# An antibody Fv against a Saprospiraceae DUF4286 protein

Target, a DUF4286 family protein from a Saprospiraceae bacterium: MISYNVSVTIDSEIEQEWVEWMKTIHIPDVMATGCFTEYRFYKLMKPEDEEGLTFIMQYKALTMEDYHRYSTDHAPALQQETHKRYKDRFVAFRTIMVEV

Starting Fv: VH: QVQLQQSDAELVKPGASVKISCKASGYTSKSGQVHWAKQKPEQGLEWIGYINTYSGNTKYNEKFKGKATLTADKSSSTAYMQLNSLTSEDSAVYFCKREPLDHWGQGTTLTVSS VL: DIQMTQSPASLSVSVGETVTITCRASENIYDEVAWYQQKQGKSPQLLVYARQLLEDGVPSRFSGSGSGTQYSLKINSLQSEDFGSYYCQHRSEQSITFGGGTRLEIK

This is the structural model for those sequences.
């Protein structure tokens, strides 16, 4: 089992809109690629005095080949959609993990 | 009209300290990170660190720990970088850049000369 | 920290030629690469972000590509205003890393 994890820190002013867009548009589009079998969507709990809101999406793929198909065939268009809509309002980074 | 205005060029003696400012105007959001970069003449860009202007949290490139100190004043939307114990190696143009928006200040030239 | 190795360090080319500048990251950066142009005496200006997205107002002769640890900026049909320095950049939540730069001379 492969976990594709995306950590996204957003401008706090867009939280409600961004979360709604993630739940109703972006995550469904990612899942519709057929590369992942499930997802989890978390808000990172931070100290009160820290700026920005961080969210973590975990997408589960059965195999590394499924993730590579996502990365090659689907990720560019989906990432481009996010950058066009929320340019300058977020920062993301990604990790790939294998279940042990 | 979003702008980052840096303080004027500085000519200083070795061993002194200098404080460079970066004032943001035209922003509606107070959230963001102000990054600082160094560029020696005809050389590349070197990242110094950032300060989160809301929380005051900082992160430094290890090379610049002890050399640079980053601070911010939320009420004036101004970030500061203090450079200590100046030597000729510190002579450079210093840029600020605010994120998540991709805007750069105009640069501040520092000349360290005896 | 992630390191970005940029090549070539300098390049001399004629107007109308096609140029490719490359960056290699020390680990996978998931297409999170930007490319900047810097004219002498000026601050850097963003050309490309998220590997392939053009900043508004940037001519379509600029394009970005790559994946994993290998990324490129391509300039088709070079114009005289394209000379200057070019930098790749990767930003993580913790740091910014620039490539060493490429000085592009038109001749």
């Amino acid at each position: 089992m492969i976990s594709y994890n995306v950590s996204v820190t957003i401008d706090s002013e867009i939280e409600q809109e961004w979360v709604e867009w993630m739940k109703t548009i972006h995550i469904p589009d990612v899942m519709a690629t057929g590369c992942f079998t499930e997802y989890r969507f978390y808000k990172l709990m931070k100290p009160e005095d820290e700026e920005g809101l961080t969210f973590i999406m975990q997408y589960k793929a059965l195999t590394m080949e499924d993730y590579h198909r996502y990365s090659t065939d689907h990720a560019p268009a989906l990432q481009q959609e996010t950058h066009k809509r929320y340019k300058d309002r977020f920062v993301a980074f990604r990790t790939i993990m294998v279940e042990v | 009209q979003v702008q980052l205005q840096q303080s004027d060029a500085e000519l200083v003696k070795p061993g002194a300290s200098v404080k460079i400012s970066c004032k943001a105007s035209g922003y509606t959001s107070k959230s963001g990170q102000v990054h600082w970069a160094k560029q020696k003449p005809e050389q590349g860009l070197e990242w110094i660190g950032y300060i989160n202007t809301y929380s005051g949290n900082t992160k430094y490139n290890e090379k610049f720990k002890g050399k640079a100190t980053l601070t911010a004043d939320k009420s004036s939307s101004t970030a500061y970088m203090q450079l200590n114990s100046l030597t000729s190696e510190d002579s450079a143009v210093y840029f600020c850049k605010r994120e998540p928006l991709d805007h750069w200040g105009q640069g501040t030239t520092l000349t360290v000369s005896s | 920290d992630i390191q970005m190795t940029q090549s070539p360090a300098s390049l001399s080319v004629s107007v109308g030629e096609t140029v490719t500048i490359t960056c290699r990251a020390s680990e996978n950066i998931y297409d999170e690469v930007a490319w900047y142009q810097q004219k002498q005496g000026k601050s850097p200006q963003l050309l490309v972000y998220a590997r392939q997205l053009l900043e508004d107002g940037v001519p379509s002769r600029f394009s970005g590509s790559g994946s994993g640890t290998q990324y490129s900026l391509k300039i088709n049909s070079l114009q005289s205003e394209d000379f200057g320095s070019y930098y790749c950049q990767h930003r993580s939540e913790q740091s910014i890393t620039f490539g060493g730069g490429t000085r592009l001379e038109i001749k």

The site spans strand residues including Val91, Phe93, Arg94 and Ile96, a helix bearing Gln80 and His83, and charged loops carrying Asp11, Asp49 to Glu51, and Lys87 to Arg89. Binder residues are marked VH or VL, and unmarked residues are the target's. Numbering is sequential along each chain.

All structures and binding effects here are computed, not measured in a laboratory. Each mutant is compared with its parent, the best design so far.

## VH CDR loops and the VL contacts with Phe93 and Arg94

Does the mutant with glycine in place of VH Tyr54 and tyrosine in place of VH Asp102 lose predicted affinity?

Result: No, it gains a great deal and becomes the parent. VH Tyr54 rests against Glu51, whereas glycine only grazes Asp49 and Glu51. VH Tyr102 brushes His83 and Asp88. Removing an acid near Asp88 may ease repulsion, but these light contacts do not fully explain the gain.

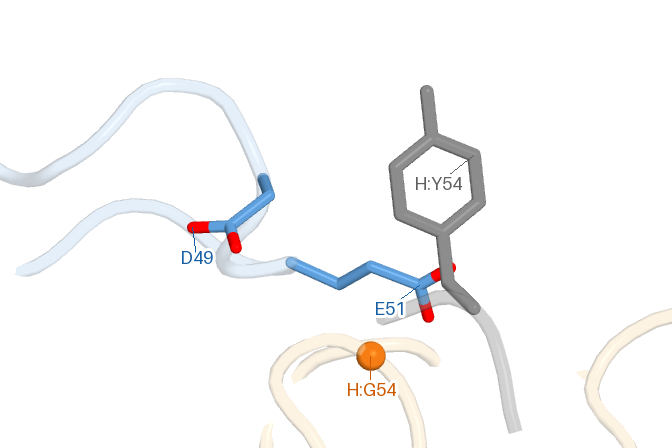
Glycine in place of VH Tyr54 near Asp49 and Glu51, with the old side chain gray, the new orange and target residues blue. Only one of the repeated predictions is pictured each time, with dashes for its possible hydrogen bonds; some don't hold up in repeat predictions, and the text doesn't count them.

True or false: tyrosine in place of VL Glu32 and histidine in place of VL Glu55 would outperform the parent in modelled binding.

Result: False, the mutant falls far short. The glutamates form salt bridges with Arg94 and Lys87, respectively, and the mutant cannot be placed reliably on the target. One or both charge pairs probably help anchor VL.

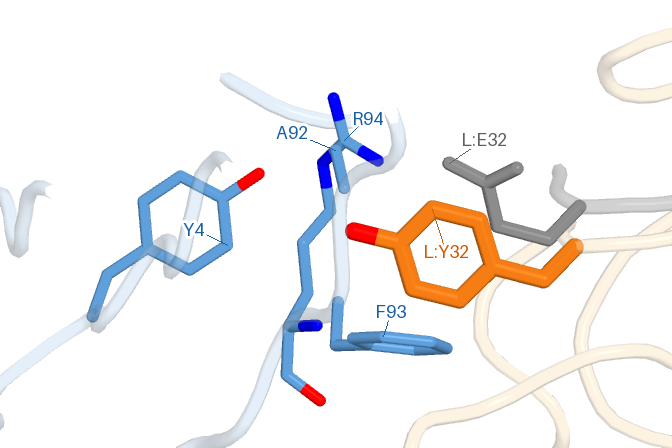
Tyrosine in place of VL Glu32 near Phe93 and Arg94, overlaid on the parent's pose.

Would ordering leucine in place of VL Asn28 and isoleucine in place of VL Arg91 give a better predicted binder?

Result: No, a much worse one. VL position 28 makes no lasting contact either way. Isoleucine lies against Phe93, which arginine only grazes, but the pose shifts and VL contacts with His83 and Lys87 disappear, perhaps outweighing the new packing.

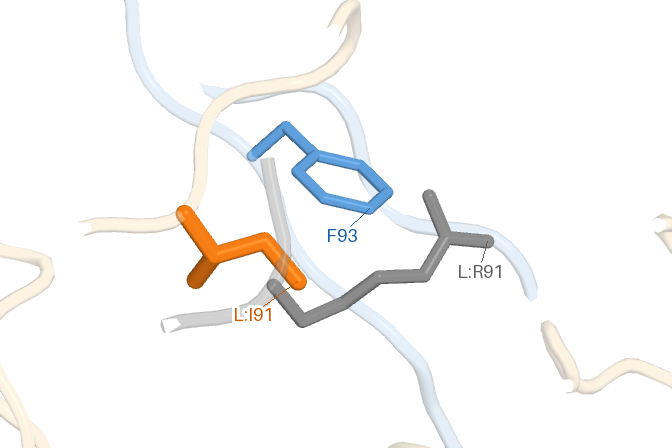
Isoleucine in place of VL Arg91 beside Phe93.

With aspartate in place of VH Ser29, threonine in place of VH Pro100, serine in place of VH Leu101 and phenylalanine in place of VL Tyr30, does the mutant retain less predicted affinity?

Result: No, it holds more and becomes the parent. Where proline and leucine only pack, VH Thr100 hydrogen-bonds to Asp11 and the Arg89 backbone, and VH Ser101 to Asp88. Hydroxyls plausibly suit these acidic loops. VH Asp29 trades a bond to Asp11 for bonds to Ser12, despite the like charge nearby, and VL Phe30 reaches Ile96 as well as Arg94. No single mutation can be credited.

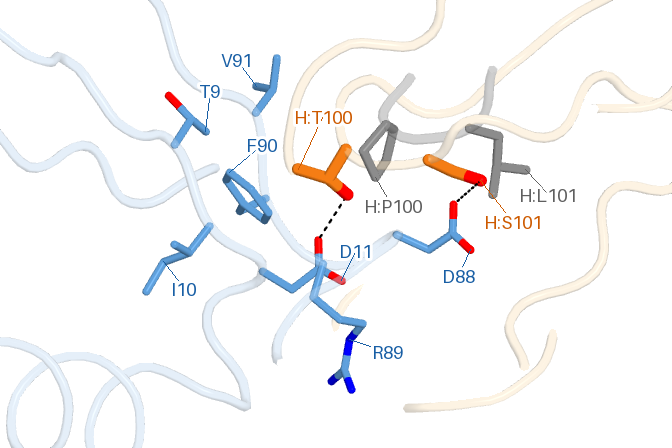
Threonine in place of VH Pro100 and serine in place of VH Leu101 near Asp11, Asp88 and Arg89.

Would leucine in place of VH Gly32, asparagine in place of VH Arg98, tyrosine in place of VL Phe30 and methionine in place of VL Ser92 make predicted binding stronger or weaker?

Result: Much weaker. VH Arg98's salt bridge to Asp11 and bond to the Asp88 backbone vanish, a likely cost, and VH loosens its hold on Glu50 and Glu51. VL Tyr30 keeps the ring's packing, and VL Met92 adds contact with Phe93.

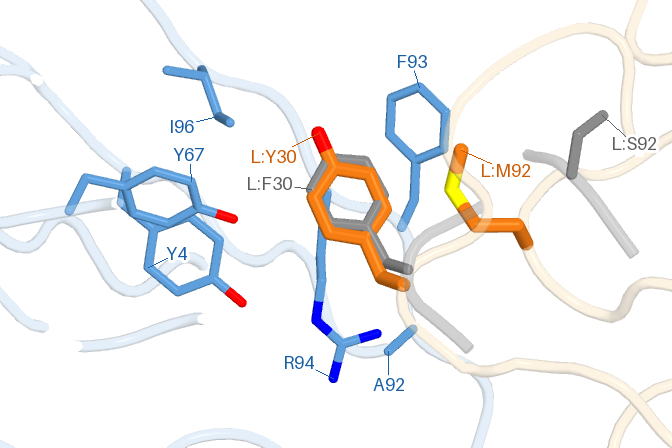
Tyrosine in place of VL Phe30 and methionine in place of VL Ser92 near Phe93, Arg94 and Ile96.

Do aspartate in place of VH Tyr27, asparagine in place of VH Tyr102, leucine in place of VL Phe30 and tryptophan in place of VL Tyr49 reduce computed affinity?

Result: Yes, they reduce it. VH Asp27 sets an acid beside Glu13, where a ring rests in the parent. VH Asn102 gives up packing against His83 and Lys87, and VL Trp49 moves from Lys87 toward Gln79 and Gln80. Any of these could contribute, while VL Leu30 still covers Arg94 and Ile96.

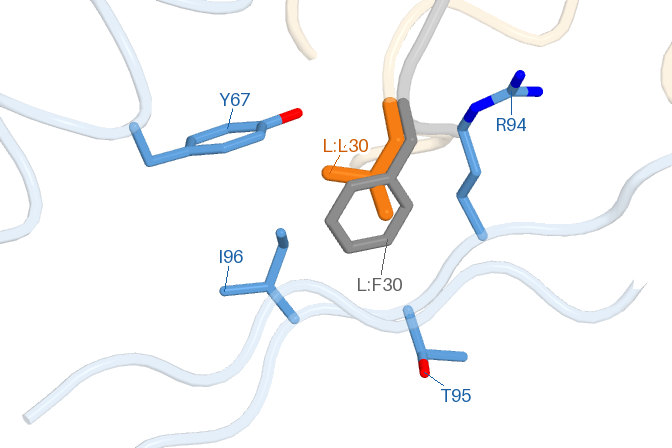
Leucine in place of VL Phe30 near Arg94 and Ile96, with the parent overlaid on the new pose.

Does the mutant with proline in place of VL Glu93 and asparagine in place of VL Gln94 lose predicted affinity?

Result: No, it is roughly preserved, and the parent stays. Proline meets Phe93 as glutamate does, suggesting that this contact needs no charge. Neither residue at VL position 94 engages the target steadily.

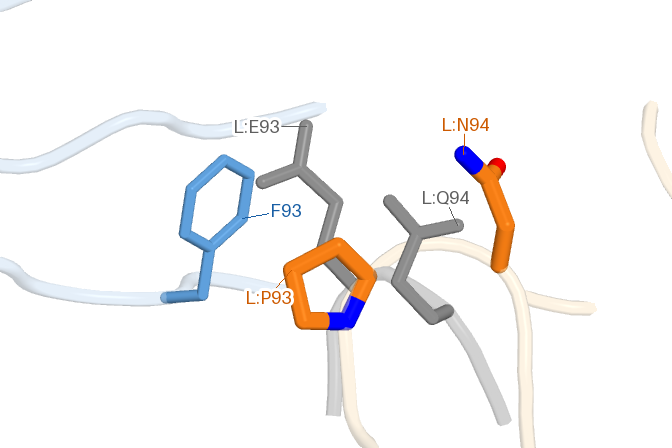
Proline in place of VL Glu93 and asparagine in place of VL Gln94, with Phe93.

## Around the Asp11 and Asp88 loops

True or false: asparagine in place of VH Asp29, proline in place of VH Thr100, arginine in place of VH Ser101 and aspartate in place of VL Leu53 would beat the parent in modelled binding.

Result: False, the mutant trails badly. VH Arg101 pairs with Asp11 and VL Asp53 with Lys84, but the arginine also approaches the positive Arg89. The hydrogen bonds of VH Asp29 and VH Thr100 go, as does leucine's packing against Gln80 and His83. The new salt bridges apparently cannot compensate.

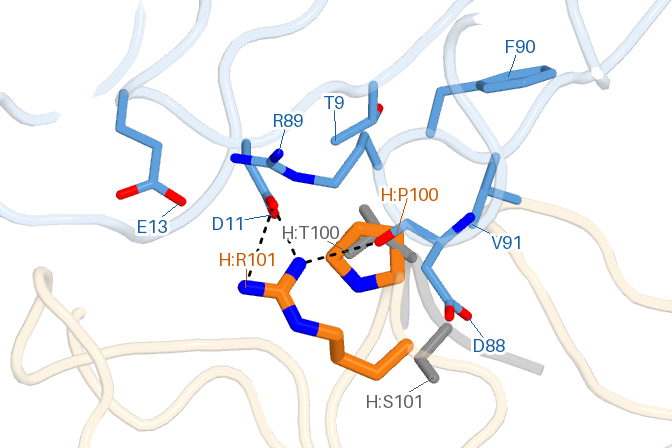
Proline in place of VH Thr100 and arginine in place of VH Ser101 near Asp11, Asp88 and Arg89.

Would asparagine in place of VH Tyr27, histidine in place of VH Asp29, arginine in place of VH His103 and histidine in place of VL Glu32 give a better predicted binder?

Result: No, a far worse one. VH positions 27 and 29 largely release Asp11 to Glu13. VH His103 hydrogen-bonds to both Lys87 and Asp88, whereas arginine pairs with the acid but may repel the lysine. VL His32 touches Phe93 and forfeits the Arg94 salt bridge.

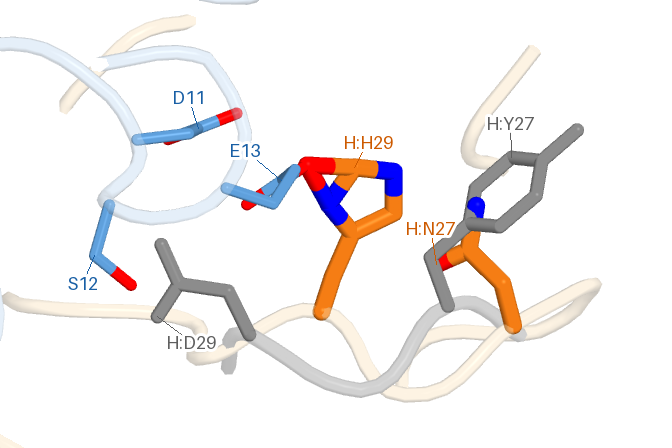
Histidine in place of VH Asp29 and asparagine in place of VH Tyr27, with Asp11, Ser12 and Glu13.

With lysine in place of VH Arg98, isoleucine in place of VH Thr100, asparagine in place of VL Glu32 and valine in place of VL Glu93, is less affinity expected?

Result: Yes, far less. Lysine keeps the charge but not arginine's bridge to Asp11, and isoleucine lacks the hydroxyl that bonds to that acid. VL Asn32 bonds to the Arg94 backbone instead of pairing with its charge, while valine still meets Phe93. The lost polar contacts are the likely cost.

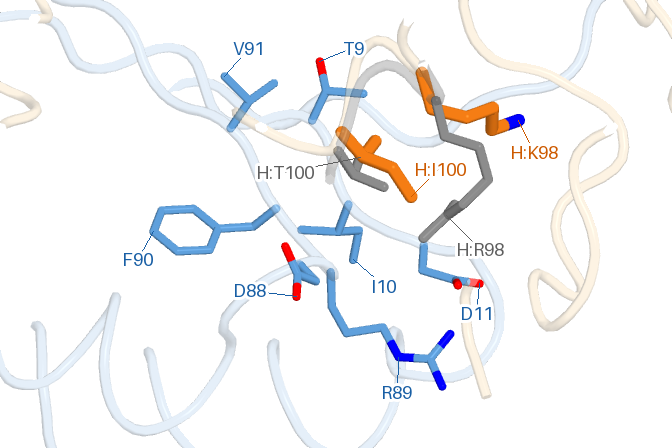
Isoleucine in place of VH Thr100 and lysine in place of VH Arg98, with Asp11, Arg89 and Phe90.

Would lysine in place of VH Tyr102 and proline in place of VL Leu53 make a stronger or weaker predicted binder?

Result: Much weaker. Lysine keeps the backbone bond to Asp88 but loses the ring's packing against His83 and Lys87. Proline meets Pro76 instead of Gln80 and His83. Both changes seem to loosen the grip on the helix.

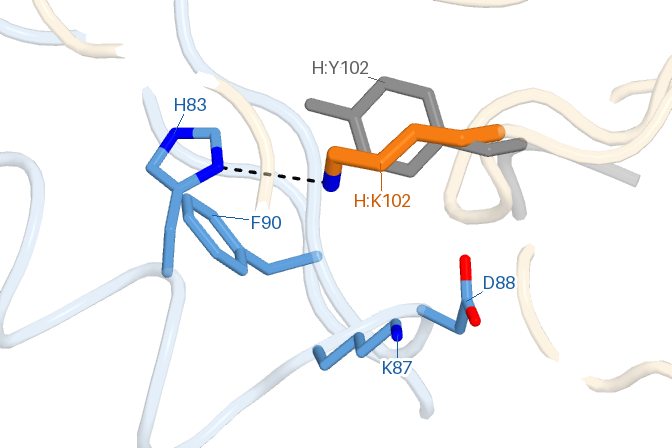
Lysine in place of VH Tyr102 near His83, Lys87 and Asp88.

Do lysine in place of VH Ser101, aspartate in place of VL Phe30, methionine in place of VL Arg91 and glutamine in place of VL Glu93 reduce computed affinity?

Result: Yes, sharply. Lysine touches Asp88 without serine's hydrogen bond, and VH Arg98 switches from Asp11 to Glu51. VL Asp30 scarcely reaches Arg94 and leaves Ile96, suggesting that charge is a poor substitute for packing here. Methionine shifts from Val91 to Phe93, and glutamine adds a bond to Ser7.

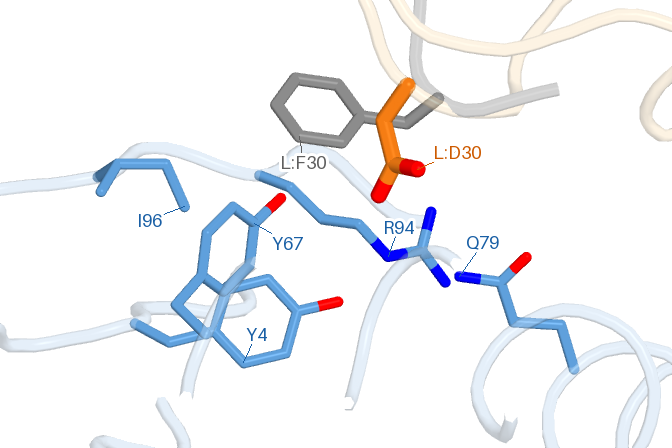
Aspartate in place of VL Phe30, with Arg94 and Ile96.

Does the mutant with serine in place of each of VH Asp29, VH Thr100 and VL Arg91, plus leucine in place of VL Ile29, lose predicted affinity?

Result: No, it is about level, and the parent stays. VH Ser100 keeps the bond to Asp11, consistent with the hydroxyl being what matters. The contacts of VH Asp29 with Ser12 and VL Arg91 with Val91 go and appear dispensable. VL position 29 has no stable contact either way.

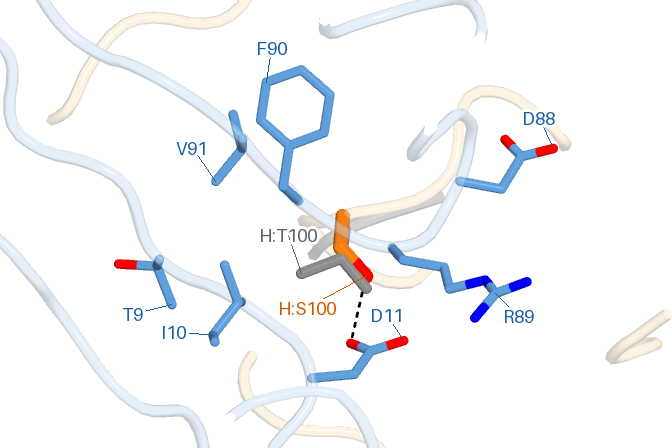
Serine in place of VH Thr100 near Asp11, Arg89 and Phe90.

## The His83 helix and the neighboring strand

True or false: tyrosine in place of VL Phe30, serine in place of VL Tyr49 and glutamine in place of VL Arg51 would outperform the parent in modelled binding.

Result: False, the mutant does far worse. VL Tyr30 still covers Arg94 and Ile96, and glutamine loses only a glancing contact with Pro76. The likeliest cause is VL Ser49, which seems too small to span His83 and Lys87 as tyrosine does.

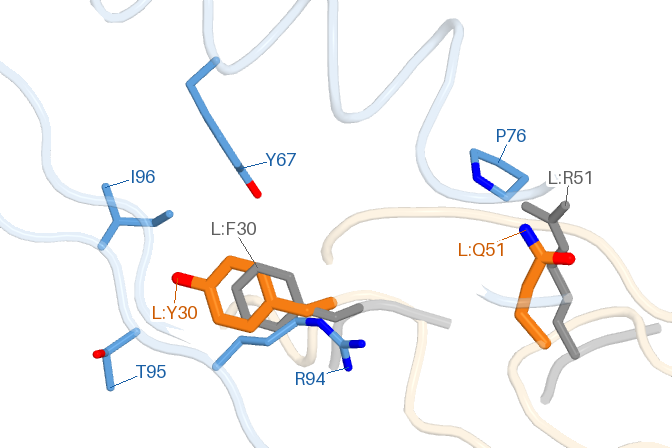
Tyrosine in place of VL Phe30 and glutamine in place of VL Arg51, with Pro76, Arg94 and Ile96.

Would ordering leucine in place of both VH Ser31 and VH Glu99, plus glycine in place of VL Ser92, give a better predicted binder?

Result: Yes, a better one, which becomes the parent. VH Leu99 keeps glutamate's contact with Val91 and may suit that nonpolar partner better. The other two positions hardly engage the target before or after. VH Tyr102 gains a hydrogen bond to His83 and VL Leu53 reaches Lys84, but both also happen in the level serine-rich mutant, so the cause remains uncertain.

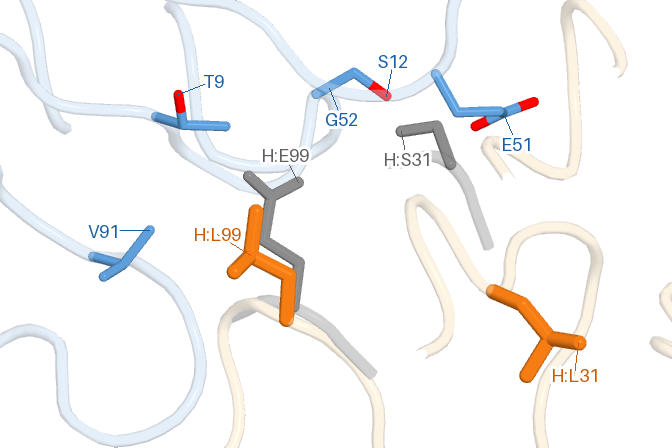
Leucine in place of VH Glu99 and VH Ser31, with Thr9, Glu51 and Val91.

With histidine in place of VH Asn57, valine in place of VH Thr100 and leucine in place of VL Tyr49, does the mutant retain less predicted affinity?

Result: Yes, it retains less. Valine resembles threonine in shape but loses the bonds to Asp11 and the Arg89 backbone, a plausible cost. Leucine still spans His83 and Lys87, though other residues' bonds to His83 lapse. Histidine drops a faint contact with Glu50.

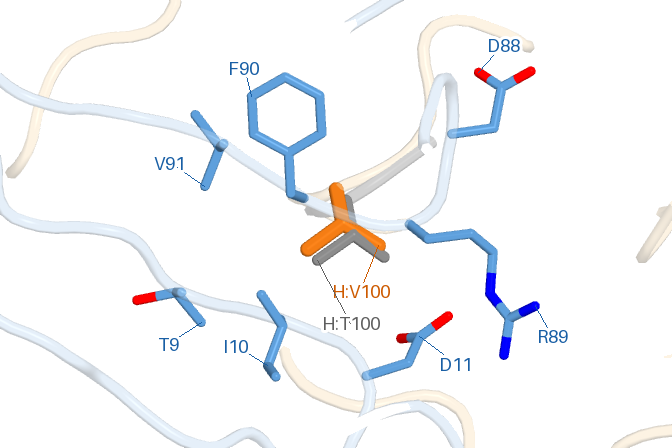
Valine in place of VH Thr100 near Asp11, Asp88 and Arg89.

Would arginine in place of VL Tyr49, glutamate in place of VL Arg51, lysine in place of VL Gln52 and isoleucine in place of VL Leu53 make predicted binding stronger or weaker?

Result: Much weaker. Arginine keeps tyrosine's packing and pairs with Asp88, but its charge beside Lys87 may explain why VH Tyr102 and VH His103 release that residue. Glutamate makes no lasting contact, lysine moves from Gln80 to Pro76, and isoleucine trades Lys84 for Gln79 and His83.

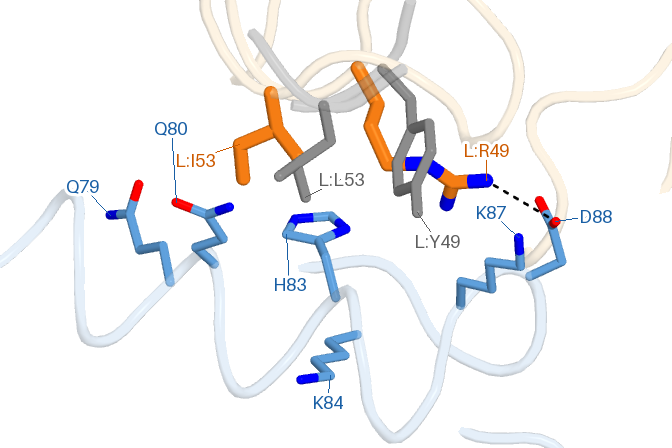
Isoleucine in place of VL Leu53 and arginine in place of VL Tyr49 near Gln80, His83, Lys87 and Asp88.

Do threonine in place of VL Phe30 and leucine in place of VL Arg51 reduce computed affinity?

Result: Yes, they reduce it. Threonine touches Arg94 but misses Ile96, and the Arg94 salt bridge passes from VL Glu32 to VL Asp31. Leucine loses only faint contacts with Pro76 and Gln80, so the missing ring is the likelier cause.

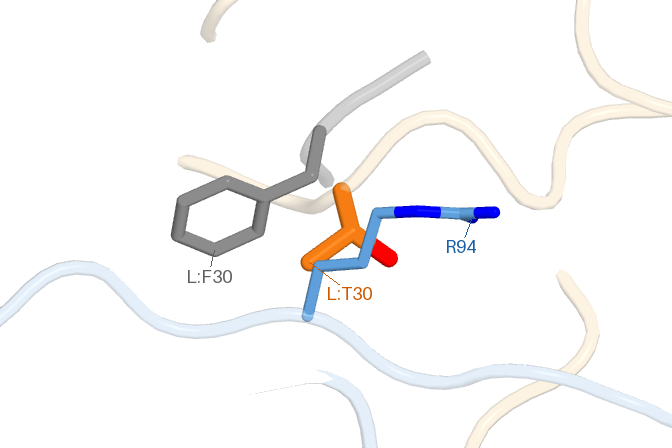
Threonine in place of VL Phe30 beside Arg94, with the parent overlaid on the new pose.

## The whole interface

The best design overall: VH: QVQLQQSDAELVKPGASVKISCKASGYTDKLGQVHWAKQKPEQGLEWIGYINTGSGNTKYNEKFKGKATLTADKSSSTAYMQLNSLTSEDSAVYFCKRLTSYHWGQGTTLTVSS VL: DIQMTQSPASLSVSVGETVTITCRASENIFDEVAWYQQKQGKSPQLLVYARQLLEDGVPSRFSGSGSGTQYSLKINSLQSEDFGSYYCQHRGEQSITFGGGTRLEIK

It carries Asp29, Leu31, Gly54, Leu99, Thr100, Ser101 and Tyr102 in VH, and Phe30 and Gly92 in VL. Its interface is confidently modelled, and it is predicted to bind far better than the starting Fv.

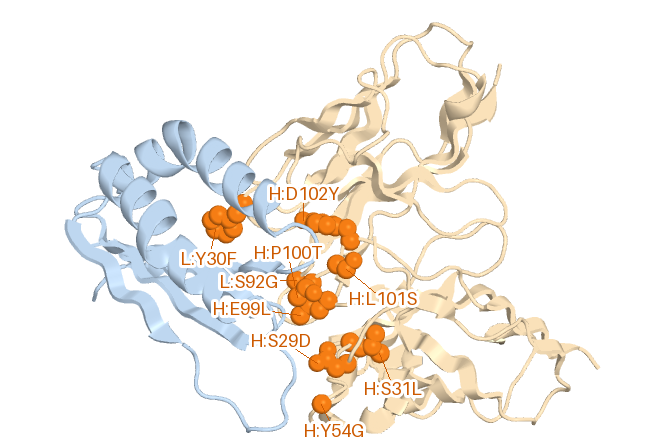
The final complex, with the target pale blue, the binder pale orange and side chains that differ from the start as orange spheres.

Because the mutations come in groups, preferences at single positions are inferences. At Asp11 and Asp88, the predictions favor VH Arg98, small hydroxyl side chains at VH positions 100 and 101, and VH His103, with nonpolar VH Leu99 against Val91. Along the helix and Lys87, they favor the broad packing of VH Tyr102, VL Tyr49 and VL Leu53. They also favor VL Phe30 over Arg94 and Ile96, and the acids VL Glu32 and VL Glu55 opposite Arg94 and Lys87. VL positions 93 and 94 appear more tolerant.

The predictions disfavor designs that remove those salt bridges, shrink the contacting rings, lose the hydroxyl at VH position 100, or add positive charge beside Lys87 and Arg89, even when a new salt bridge forms.